Here is the target, an abasic site processing protein from the Bacteroidota/Chlorobiota group (the sequence may be one domain of it): MCGRFTITADKVDFILKRFQAELAPDFRDYKPRYNAAPAQFVPGIVSKEDGKRYLTNVFWGLTPPWAEKEGSKFSTQINIRDDTVARNKFFRALLLRNRCVFVADGFYEWQAPKESGKKPLPKGVRKTPHRIFLKDNEIFPLAGLWRMKEEGKKSILTGAIITTGPNELLKPIHNRMPVILDDKALKEWLDPAYEDFDKLKAYLRPFPESKMKAQVVSTAVNNARIDSPELIRPV

Proteins of this family are known for attaching themselves to damaged, base-less sites in single-stranded DNA. The starting binder is a 78-residue minibinder built from three helices: LEKFMKTFEELMEQHIRALRNDEEKKAKALGKTMTALFKNAQDNVPEDQRDELKDFQAKMTEKLMKAREEVEEARKAQ

Every pose described here is a computer model, and the effects on binding are calculated too; nothing has been tested in the lab.

In the starting model, helix 1 lays Phe8 and Met12 against the target's Phe74, with Leu19 beside the target's Glu70. Helix 2 adds Met34 and Phe38 on Phe74, while Thr35 reaches the target's backbone around Gly71 to Phe74. Helix 3 runs past the target's Trp66, Thr84 and Phe91, and its charged residues pair with the target's Arg87 and Glu70. The loop between helices 2 and 3 approaches the target's Asn223. Each candidate below changed the parent, meaning the best design so far. The mutations and the old contacts come first, which leaves room for a guess.

The first candidate carried Glu47Tyr + Glu62Tyr. In the parent, loop residue Glu47 hydrogen-bonded to the backbone of the target's Asn223, and Glu62 on helix 3 formed a salt bridge with the target's Arg87. Predicted binding was essentially unchanged, so the parent stayed. Tyr47 only grazed the target's Trp110 and Asn222, while Tyr62 lay against the target's Thr84. The new aromatic contacts may have roughly made up for the lost polar ones.

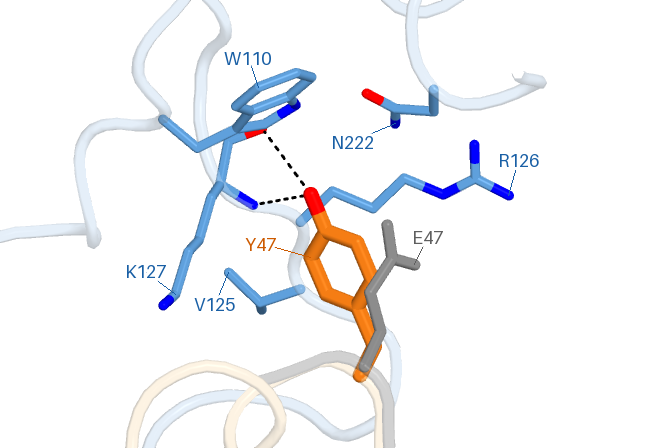
Glu47Tyr, with the old side chain in gray, the new one in orange and the target's Trp110, Val125, Arg126, Lys127 and Asn222 in blue; the old binder is laid onto the new pose. Here and below, any dashes link polar atoms that lie close in one sampled model; the text counts only contacts that most of the models share.

Next came Leu19Val + Glu69Asn. Leu19, on helix 1, rested on the target's Glu70. Glu69, on helix 3, made a salt bridge with the target's Arg87 and a hydrogen bond to its Asn88. The pair was a poorer predicted binder and was dropped. The model did not settle on a reliable pose, so new contacts cannot be read from it. One plausible factor is that asparagine has no charge to offer Arg87.

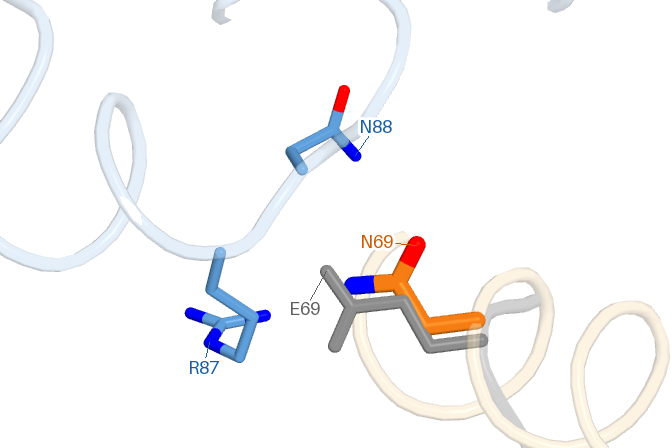
Glu69Asn beside the target's Arg87 and Asn88, with the variant laid onto the earlier design's pose.

A four-part candidate followed: Phe8Pro + Glu24Val + Lys28Asn + Glu69Met. Phe8 sat on the target's Phe74, and Glu24 on helix 2 lightly touched the target's Lys69. Lys28, also on helix 2, lay against the target's Glu70, and Glu69 held Arg87 and Asn88 as before. Computed binding went down, and the parent was kept. Again the pose was too uncertain to interpret. Three of the four changes removed a charge near an oppositely charged target residue, which may have contributed, but no single mutation can be blamed.

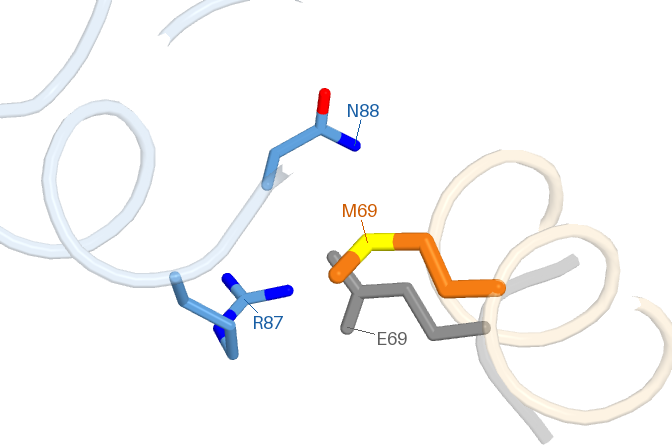
Glu69Met beside the target's Arg87 and Asn88, with the variant laid onto the earlier design's pose.

Phe8Ile + Ala58Asp tested helix 1 again, together with helix 3. Phe8 packed against the target's Phe74; Ala58 had no lasting contact with the target. The combination was predicted to be neutral, and the parent stayed in place. Neither Ile8 nor Asp58 held a steady contact in the new model. Phe8's contact may therefore matter little, although a small benefit from Asp58 could also have hidden its loss.

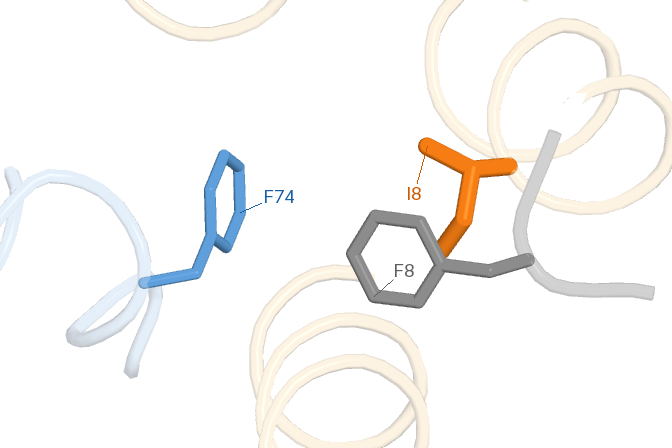
Phe8Ile near the target's Phe74.

Lys32Glu was a single mutation on helix 2. Lys32 met the target's Gly71 through a hydrogen bond between the two backbones. The change was predicted to be beneficial, and Glu32 joined the parent. The backbone bond survived, and residue 32 now also packed against Gly71. That closer contact may be part of the reason, but the contacts do not fully explain the gain.

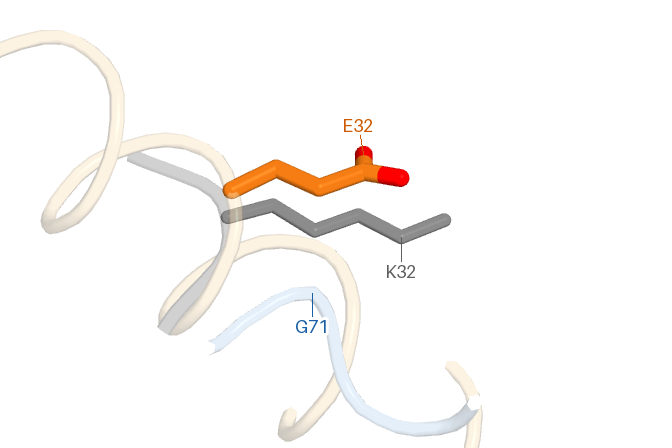
Lys32Glu at the target's Gly71.

The following candidate combined Gln49Asn + Lys66Asn. Neither Gln49, in the loop, nor Lys66, on helix 3, had a steady contact with the target. Predicted binding improved, and both mutations were carried forward. Asn49 now brushed the target's Pro120 and Leu121, while Asn66 still touched nothing. Elsewhere on helix 3, Thr61 settled on the target's Gln77 and Met65 on its Asn88. The shorter amide at 49 may suit the loop better, but the two changes were not separated.

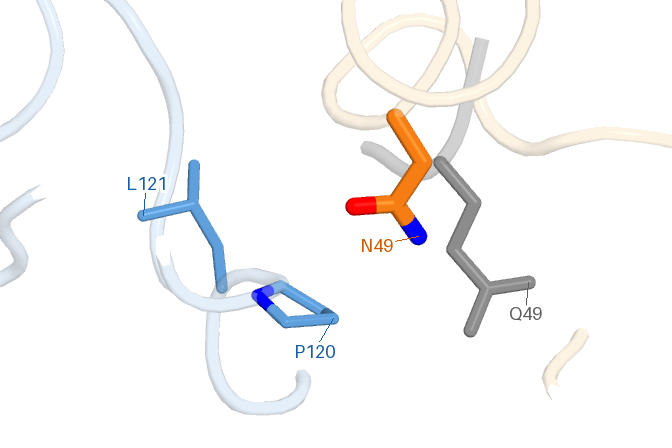
Gln49Asn near the target's Pro120 and Leu121.

Leu19Phe + Arg50Ala came next. Leu19 was still packed on the target's Glu70. Arg50, at the start of helix 3, lay close to the target's Arg4, a pairing of like charges. This was a predicted loss, and the parent was retained. Phe19 made only slight contact with Glu70, and Ala50 made none. A new salt bridge between the binder's Glu52 and the target's Lys127 did not compensate. The larger phenylalanine may simply have fitted less well, though Arg50Ala could share the blame.

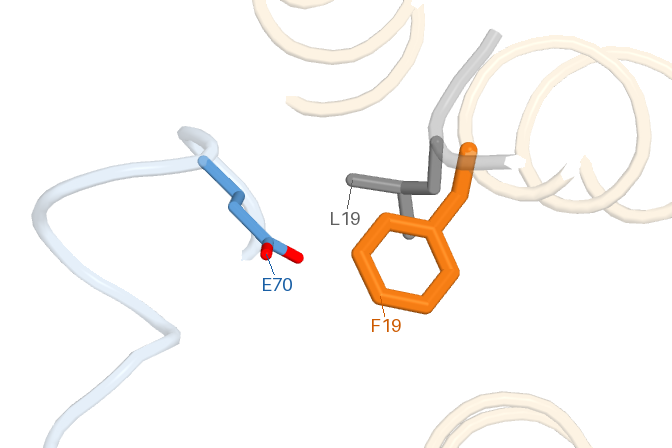
Leu19Phe beside the target's Glu70.

Another candidate brought four changes: Phe8Gly + Lys28Arg + Glu47Lys + Gln57Ile. Phe8 and Lys28 lay on the target's Phe74 and Glu70 respectively. Glu47 now hydrogen-bonded to and packed on the target's Asn222, and Gln57 on helix 3 hydrogen-bonded to the backbone of the target's Phe74 and Thr76. Computed binding dropped sharply, so none of the four was kept. No trustworthy pose emerged. Isoleucine's side chain cannot form the hydrogen bonds that Gln57 made, which is one likely cost among several possible ones.

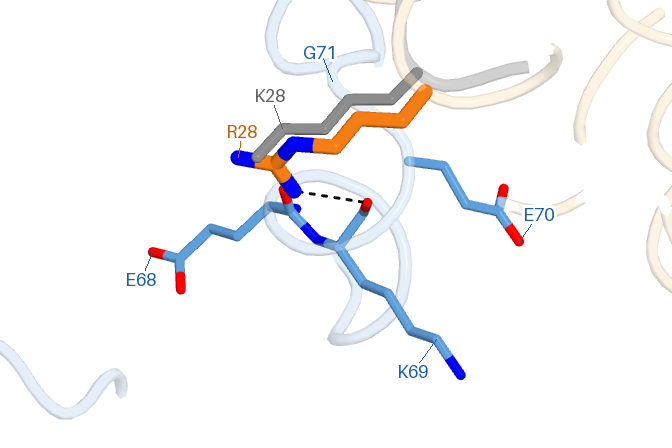
Lys28Arg with the target's Glu68, Lys69, Glu70 and Gly71.

Glu47Thr + Asp48Trp changed two neighbors in the loop. Glu47 was bound to the target's Asn222. Asp48 packed on the target's Leu121 and Arg126, and both its side chain and its backbone hydrogen-bonded to Lys127. The double mutant was predicted to be deleterious, and the parent held. Neither Thr47 nor Trp48 kept a steady contact. Tryptophan has no negative charge to suit Arg126 and Lys127, a reasonable explanation that the Glu47 change leaves unproven.

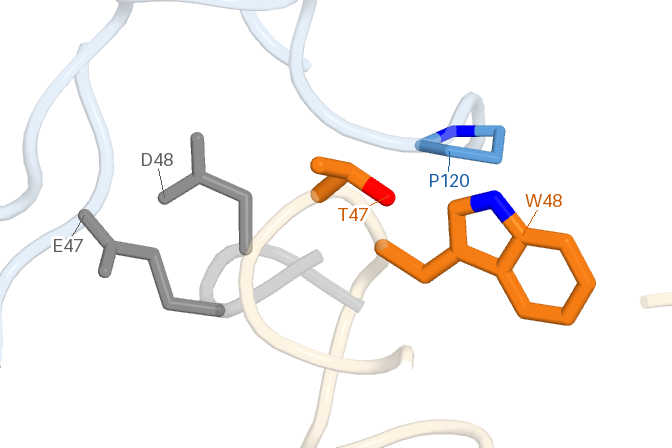
Asp48Trp + Glu47Thr near the target's Pro120, with the old binder laid onto the new pose.

On helix 3, Ala58Glu + Glu69Asp were tried together. Ala58 had no steady partner. By this stage Glu69 packed on the target's Lys89 and hydrogen-bonded to its backbone. The result was a better predicted binder, and both changes entered the parent. Glu58 now lay against the target's Arg81, while Asp69 touched Lys89 only lightly. The opposite charges of Glu58 and Arg81 offer a likely reason, but the share owed to each mutation is unknown.

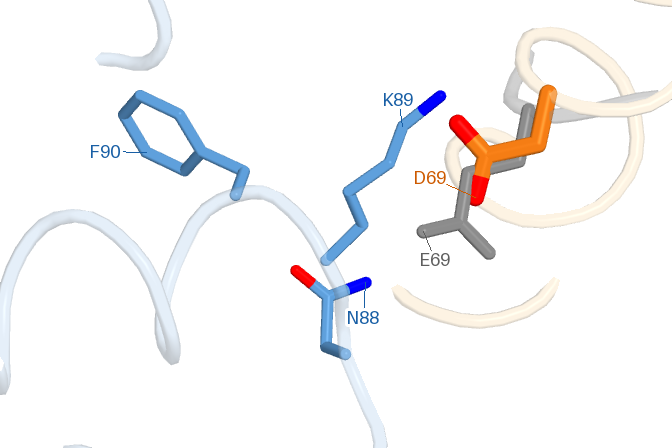
Glu69Asp beside the target's Asn88, Lys89 and Phe90.

Met12Leu + Lys54Gln + Gln57Asn + Glu70Lys spread over helices 1 and 3. Met12 packed on the target's Phe74, and Lys54 on its Met1 and Ile78. Gln57 held the backbone of Phe74 and Thr76, and the binder's own Glu70 touched nothing steadily. Computed binding went up, and all four mutations were adopted. Leu12 touched Phe74 more lightly, Gln54 kept both its neighbors, and Lys70 remained without a contact. Asn57 kept the bond to the backbone of Phe74, gave up the one to Thr76 and gained one to Gln77. Met65 moved from the target's Pro64 to its Phe90. The new polar match with Gln77 may have helped, but the gain belongs to the group.

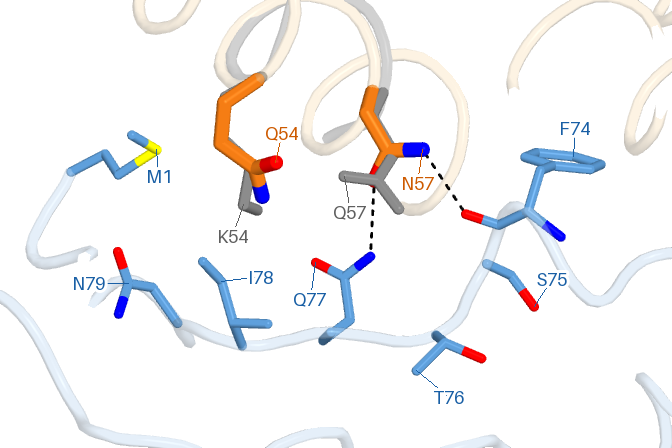
Gln57Asn + Lys54Gln with the target's Met1, Phe74, Ser75, Thr76, Gln77, Ile78 and Asn79.

Then came Thr35Asn + Asn49Ala + Glu62Lys + Met65Glu. Thr35 bonded to the backbone of the target's Gly71, Lys73 and Phe74, and Asn49 to that of its Leu121. Glu62 paired with Arg87, and Met65 packed on the target's Trp66, Asn88, Phe90 and Phe91. The model gave a large predicted loss, and the parent was unchanged. Asn35 kept its backbone bonds, but Ala49 and Lys62 had no steady contact. Glu65 kept Trp66 and bonded to Asn88 but lost both phenylalanines. Contacts of Leu19 and Lys28 with the target's Glu70 also disappeared, as did the backbone bond at Glu32. A positive charge at 62 cannot pair with Arg87, probably one cause among several.

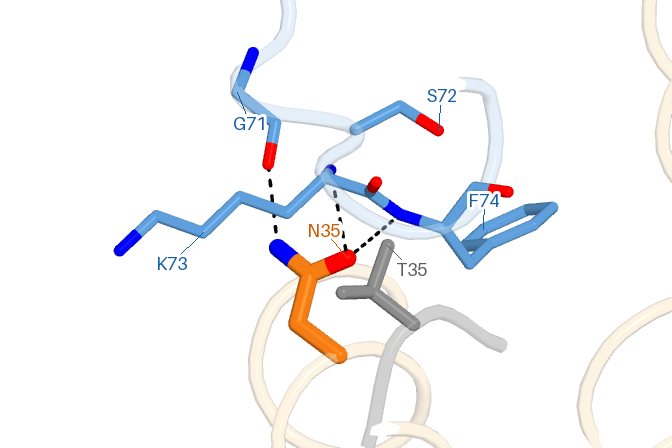
Thr35Asn with the target's Gly71, Ser72, Lys73 and Phe74.

Arg68Tyr stood alone. Arg68, on helix 3, packed on the target's Trp66 and Glu70 and formed a salt bridge with that glutamate. Predicted binding was reduced, and arginine stayed. Tyr68 still lay on Trp66 but lost Glu70, and the binder's Lys28 lost its contact there too. Tyrosine is uncharged, so the missing salt bridge is the likely reason.

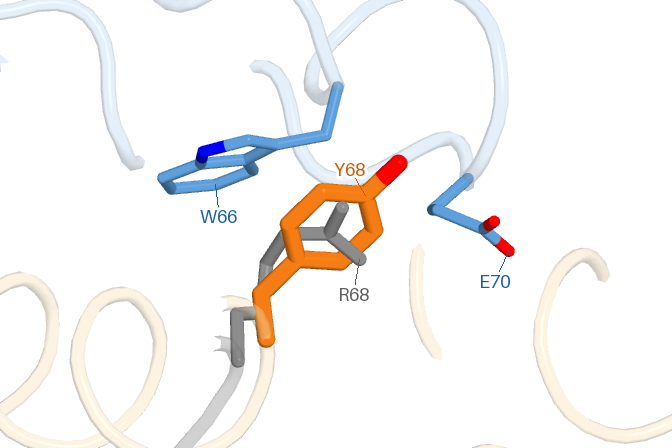
Arg68Tyr with the target's Trp66 and Glu70.

Ala27Arg + Glu32Tyr both fell on helix 2. Ala27 just reached the target's Glu70, while Glu32 packed on Gly71 and shared a backbone bond with it. The pair proved a poorer predicted binder and was not adopted. Arg27 did form a salt bridge with Glu70, but Leu19 and Lys28 both lost their contacts with that residue. Tyr32 still packed on Gly71, without the backbone bond. The bulky arginine may have displaced its neighbors, so that one new salt bridge brought no net gain.

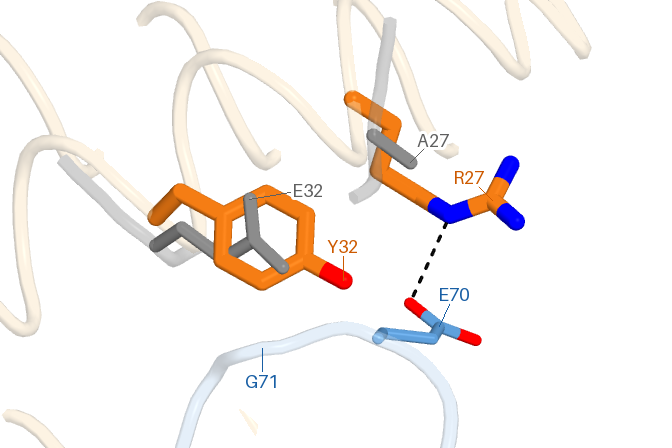
Glu32Tyr + Ala27Arg with the target's Glu70 and Gly71.

The next set was Phe8Tyr + Glu52Asn + Asp69Glu + Lys76Tyr. Phe8 packed on Phe74, and Glu52, early in helix 3, on the target's Pro120. Asp69 skimmed the target's Asn88 and Lys89, and Lys76 sat near Lys89, like charge beside like. Computed binding fell steeply, leaving the parent as it was. Tyr8 kept Phe74 and Glu69 packed on Lys89, but Asn52 only grazed Lys119, Pro120 and Lys127, and Tyr76 touched nothing steadily. On helix 2, Glu24 and Lys28 gained the target's Lys69, while Glu32 lost Gly71, Thr35 lost its bond to the backbone of Lys73, and Phe38 lost Phe74. Those helix 2 losses fit the result, but the contacts do not show which mutation caused them.

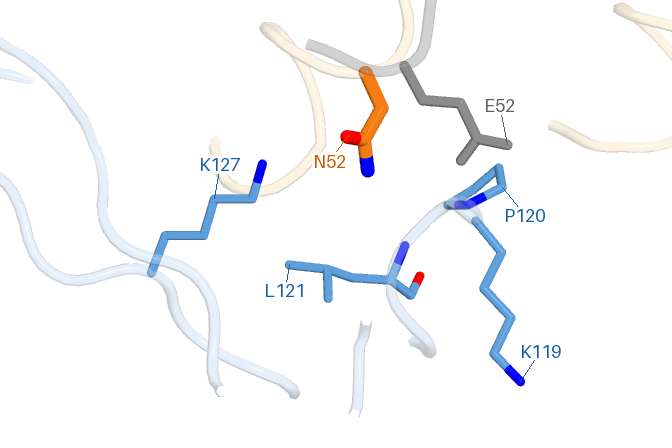
Glu52Asn with the target's Lys119, Pro120, Leu121 and Lys127.

Phe8Leu + His15Phe + Lys28Gln + Glu58Asp followed. Phe8 packed on Phe74, and both His15 and Lys28 on the target's Glu70. Glu58 lightly touched the target's Gln77, Asn79 and Arg81. The set was predicted to be strongly deleterious and was discarded. Leu8 lost its steady contact, Phe15 stayed on Glu70, Gln28 barely reached it, and Asp58 no longer touched Asn79. Leu19, Glu32 and Gln54 also lost contacts, with Glu70, Gly71 and Ile78. Glutamine lacks the positive charge that suits Glu70, a probable but not isolated factor.

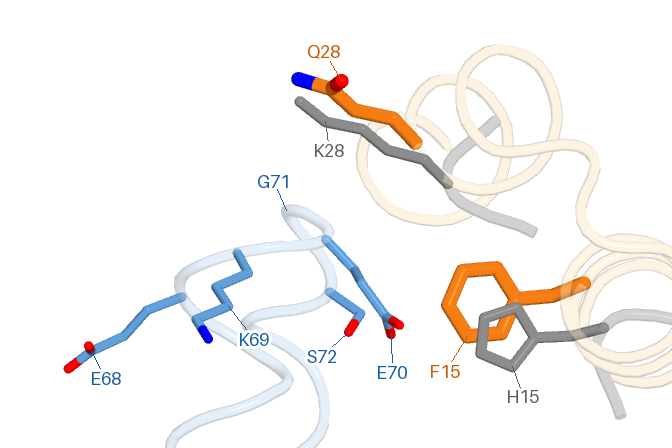
Lys28Gln + His15Phe with the target's Glu68, Lys69, Glu70, Gly71 and Ser72.

Leu19Val + Glu58Asp was a smaller combination. Leu19 packed on the target's Glu70, and Glu58 touched Gln77, Asn79 and Arg81 lightly. The outcome was a predicted loss, and the parent remained. Val19 stayed on Glu70, but Asp58 reached only Gln77. Gln54 lost Ile78, and Asn57 and Thr61 both lost hydrogen bonds to Gln77. Aspartate is shorter than glutamate, which may explain the weaker reach toward Arg81.

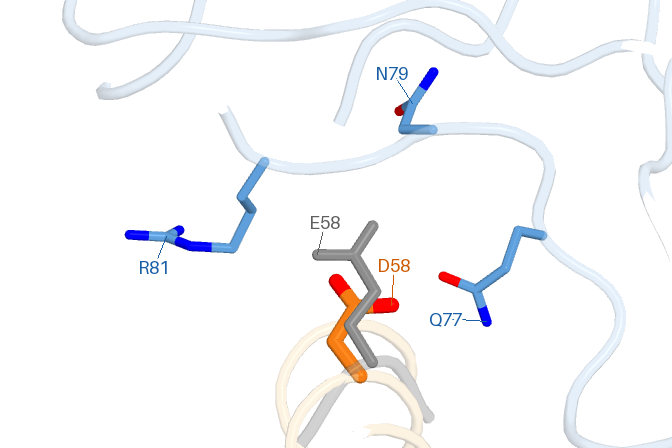
Glu58Asp with the target's Gln77, Asn79 and Arg81.

Phe38Tyr + Glu47Asp + Asn49Gly + Leu64Val changed helix 2, the loop and helix 3. Phe38 and Leu64 packed on the target's Phe74, Glu47 on its Asn222, and Asn49 bonded to the backbone of its Leu121. Predicted binding was far weaker, and the parent stood. Tyr38 kept Phe74, but Asp47 and Val64 made only light contacts and Gly49 none. Asp48 gained a bond to the backbone of Leu121 but lost Arg126 and its own backbone bond to Lys127, while Glu52 lost Pro120. Glycine has no side chain to replace the bond Asn49 made, a likely part of the loss.

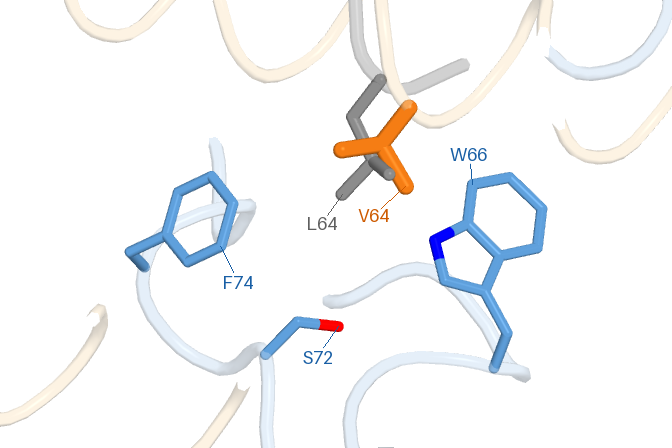
Leu64Val with the target's Trp66, Ser72 and Phe74.

That was the last candidate. The overall best is therefore the parent that emerged from Met12Leu + Lys54Gln + Gln57Asn + Glu70Lys, which also carries Lys32Glu, Gln49Asn, Lys66Asn, Ala58Glu and Glu69Asp. It is a far better predicted binder than the start, and its modeled pose is confident: LEKFMKTFEELLEQHIRALRNDEEKKAKALGETMTALFKNAQDNVPEDNRDELQDFNEKMTEKLMNARDKVEEARKAQ

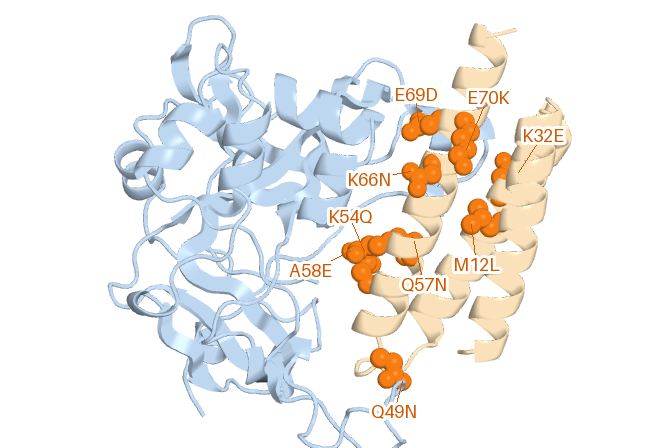
The whole final complex, with the target in pale blue, the binder in pale orange and the side chains that differ from the start as orange spheres.

What does this target want from a binder? Around its Phe74, the predictions favor nonpolar side chains: Phe8, Met34, Phe38 and Leu64. Position 8 looks the most forgiving, since isoleucine was neutral there alongside Ala58Asp; its other replacements all failed in company.

Beside the target's Glu70, the predictions favor positive charge. Arg68 is the clearest case, because its loss was tested alone. Lys28 fits the same pattern, but only in groups. Leu19 is best left alone, as valine and phenylalanine both came with losses. At Gly71, Glu32 is the one gain from a single mutation, and Thr35 adds side-chain bonds to the backbone nearby.

Across the loop and early helix 3, the target offers Arg126, Lys127, Pro120 and Leu121. Acidic residues at 48, 51 and 52 and a small amide at 49 look suitable. Farther along, polar Asn57 and Thr61 serve Gln77, and a full-length glutamate at 58 seems preferable to aspartate near Arg81. Met65 covers Trp66, Phe90 and Phe91, and an acid at 62 can pair with Arg87, though tyrosine there was neutral alongside Glu47Tyr.

The predictions advise against removing charge at 68, and more tentatively against lysine at 47 or 62, tryptophan at 48, and alanine or glycine at 49. They also suggest that one new salt bridge, like Arg27's, is a poor trade if its neighbors lose their hold.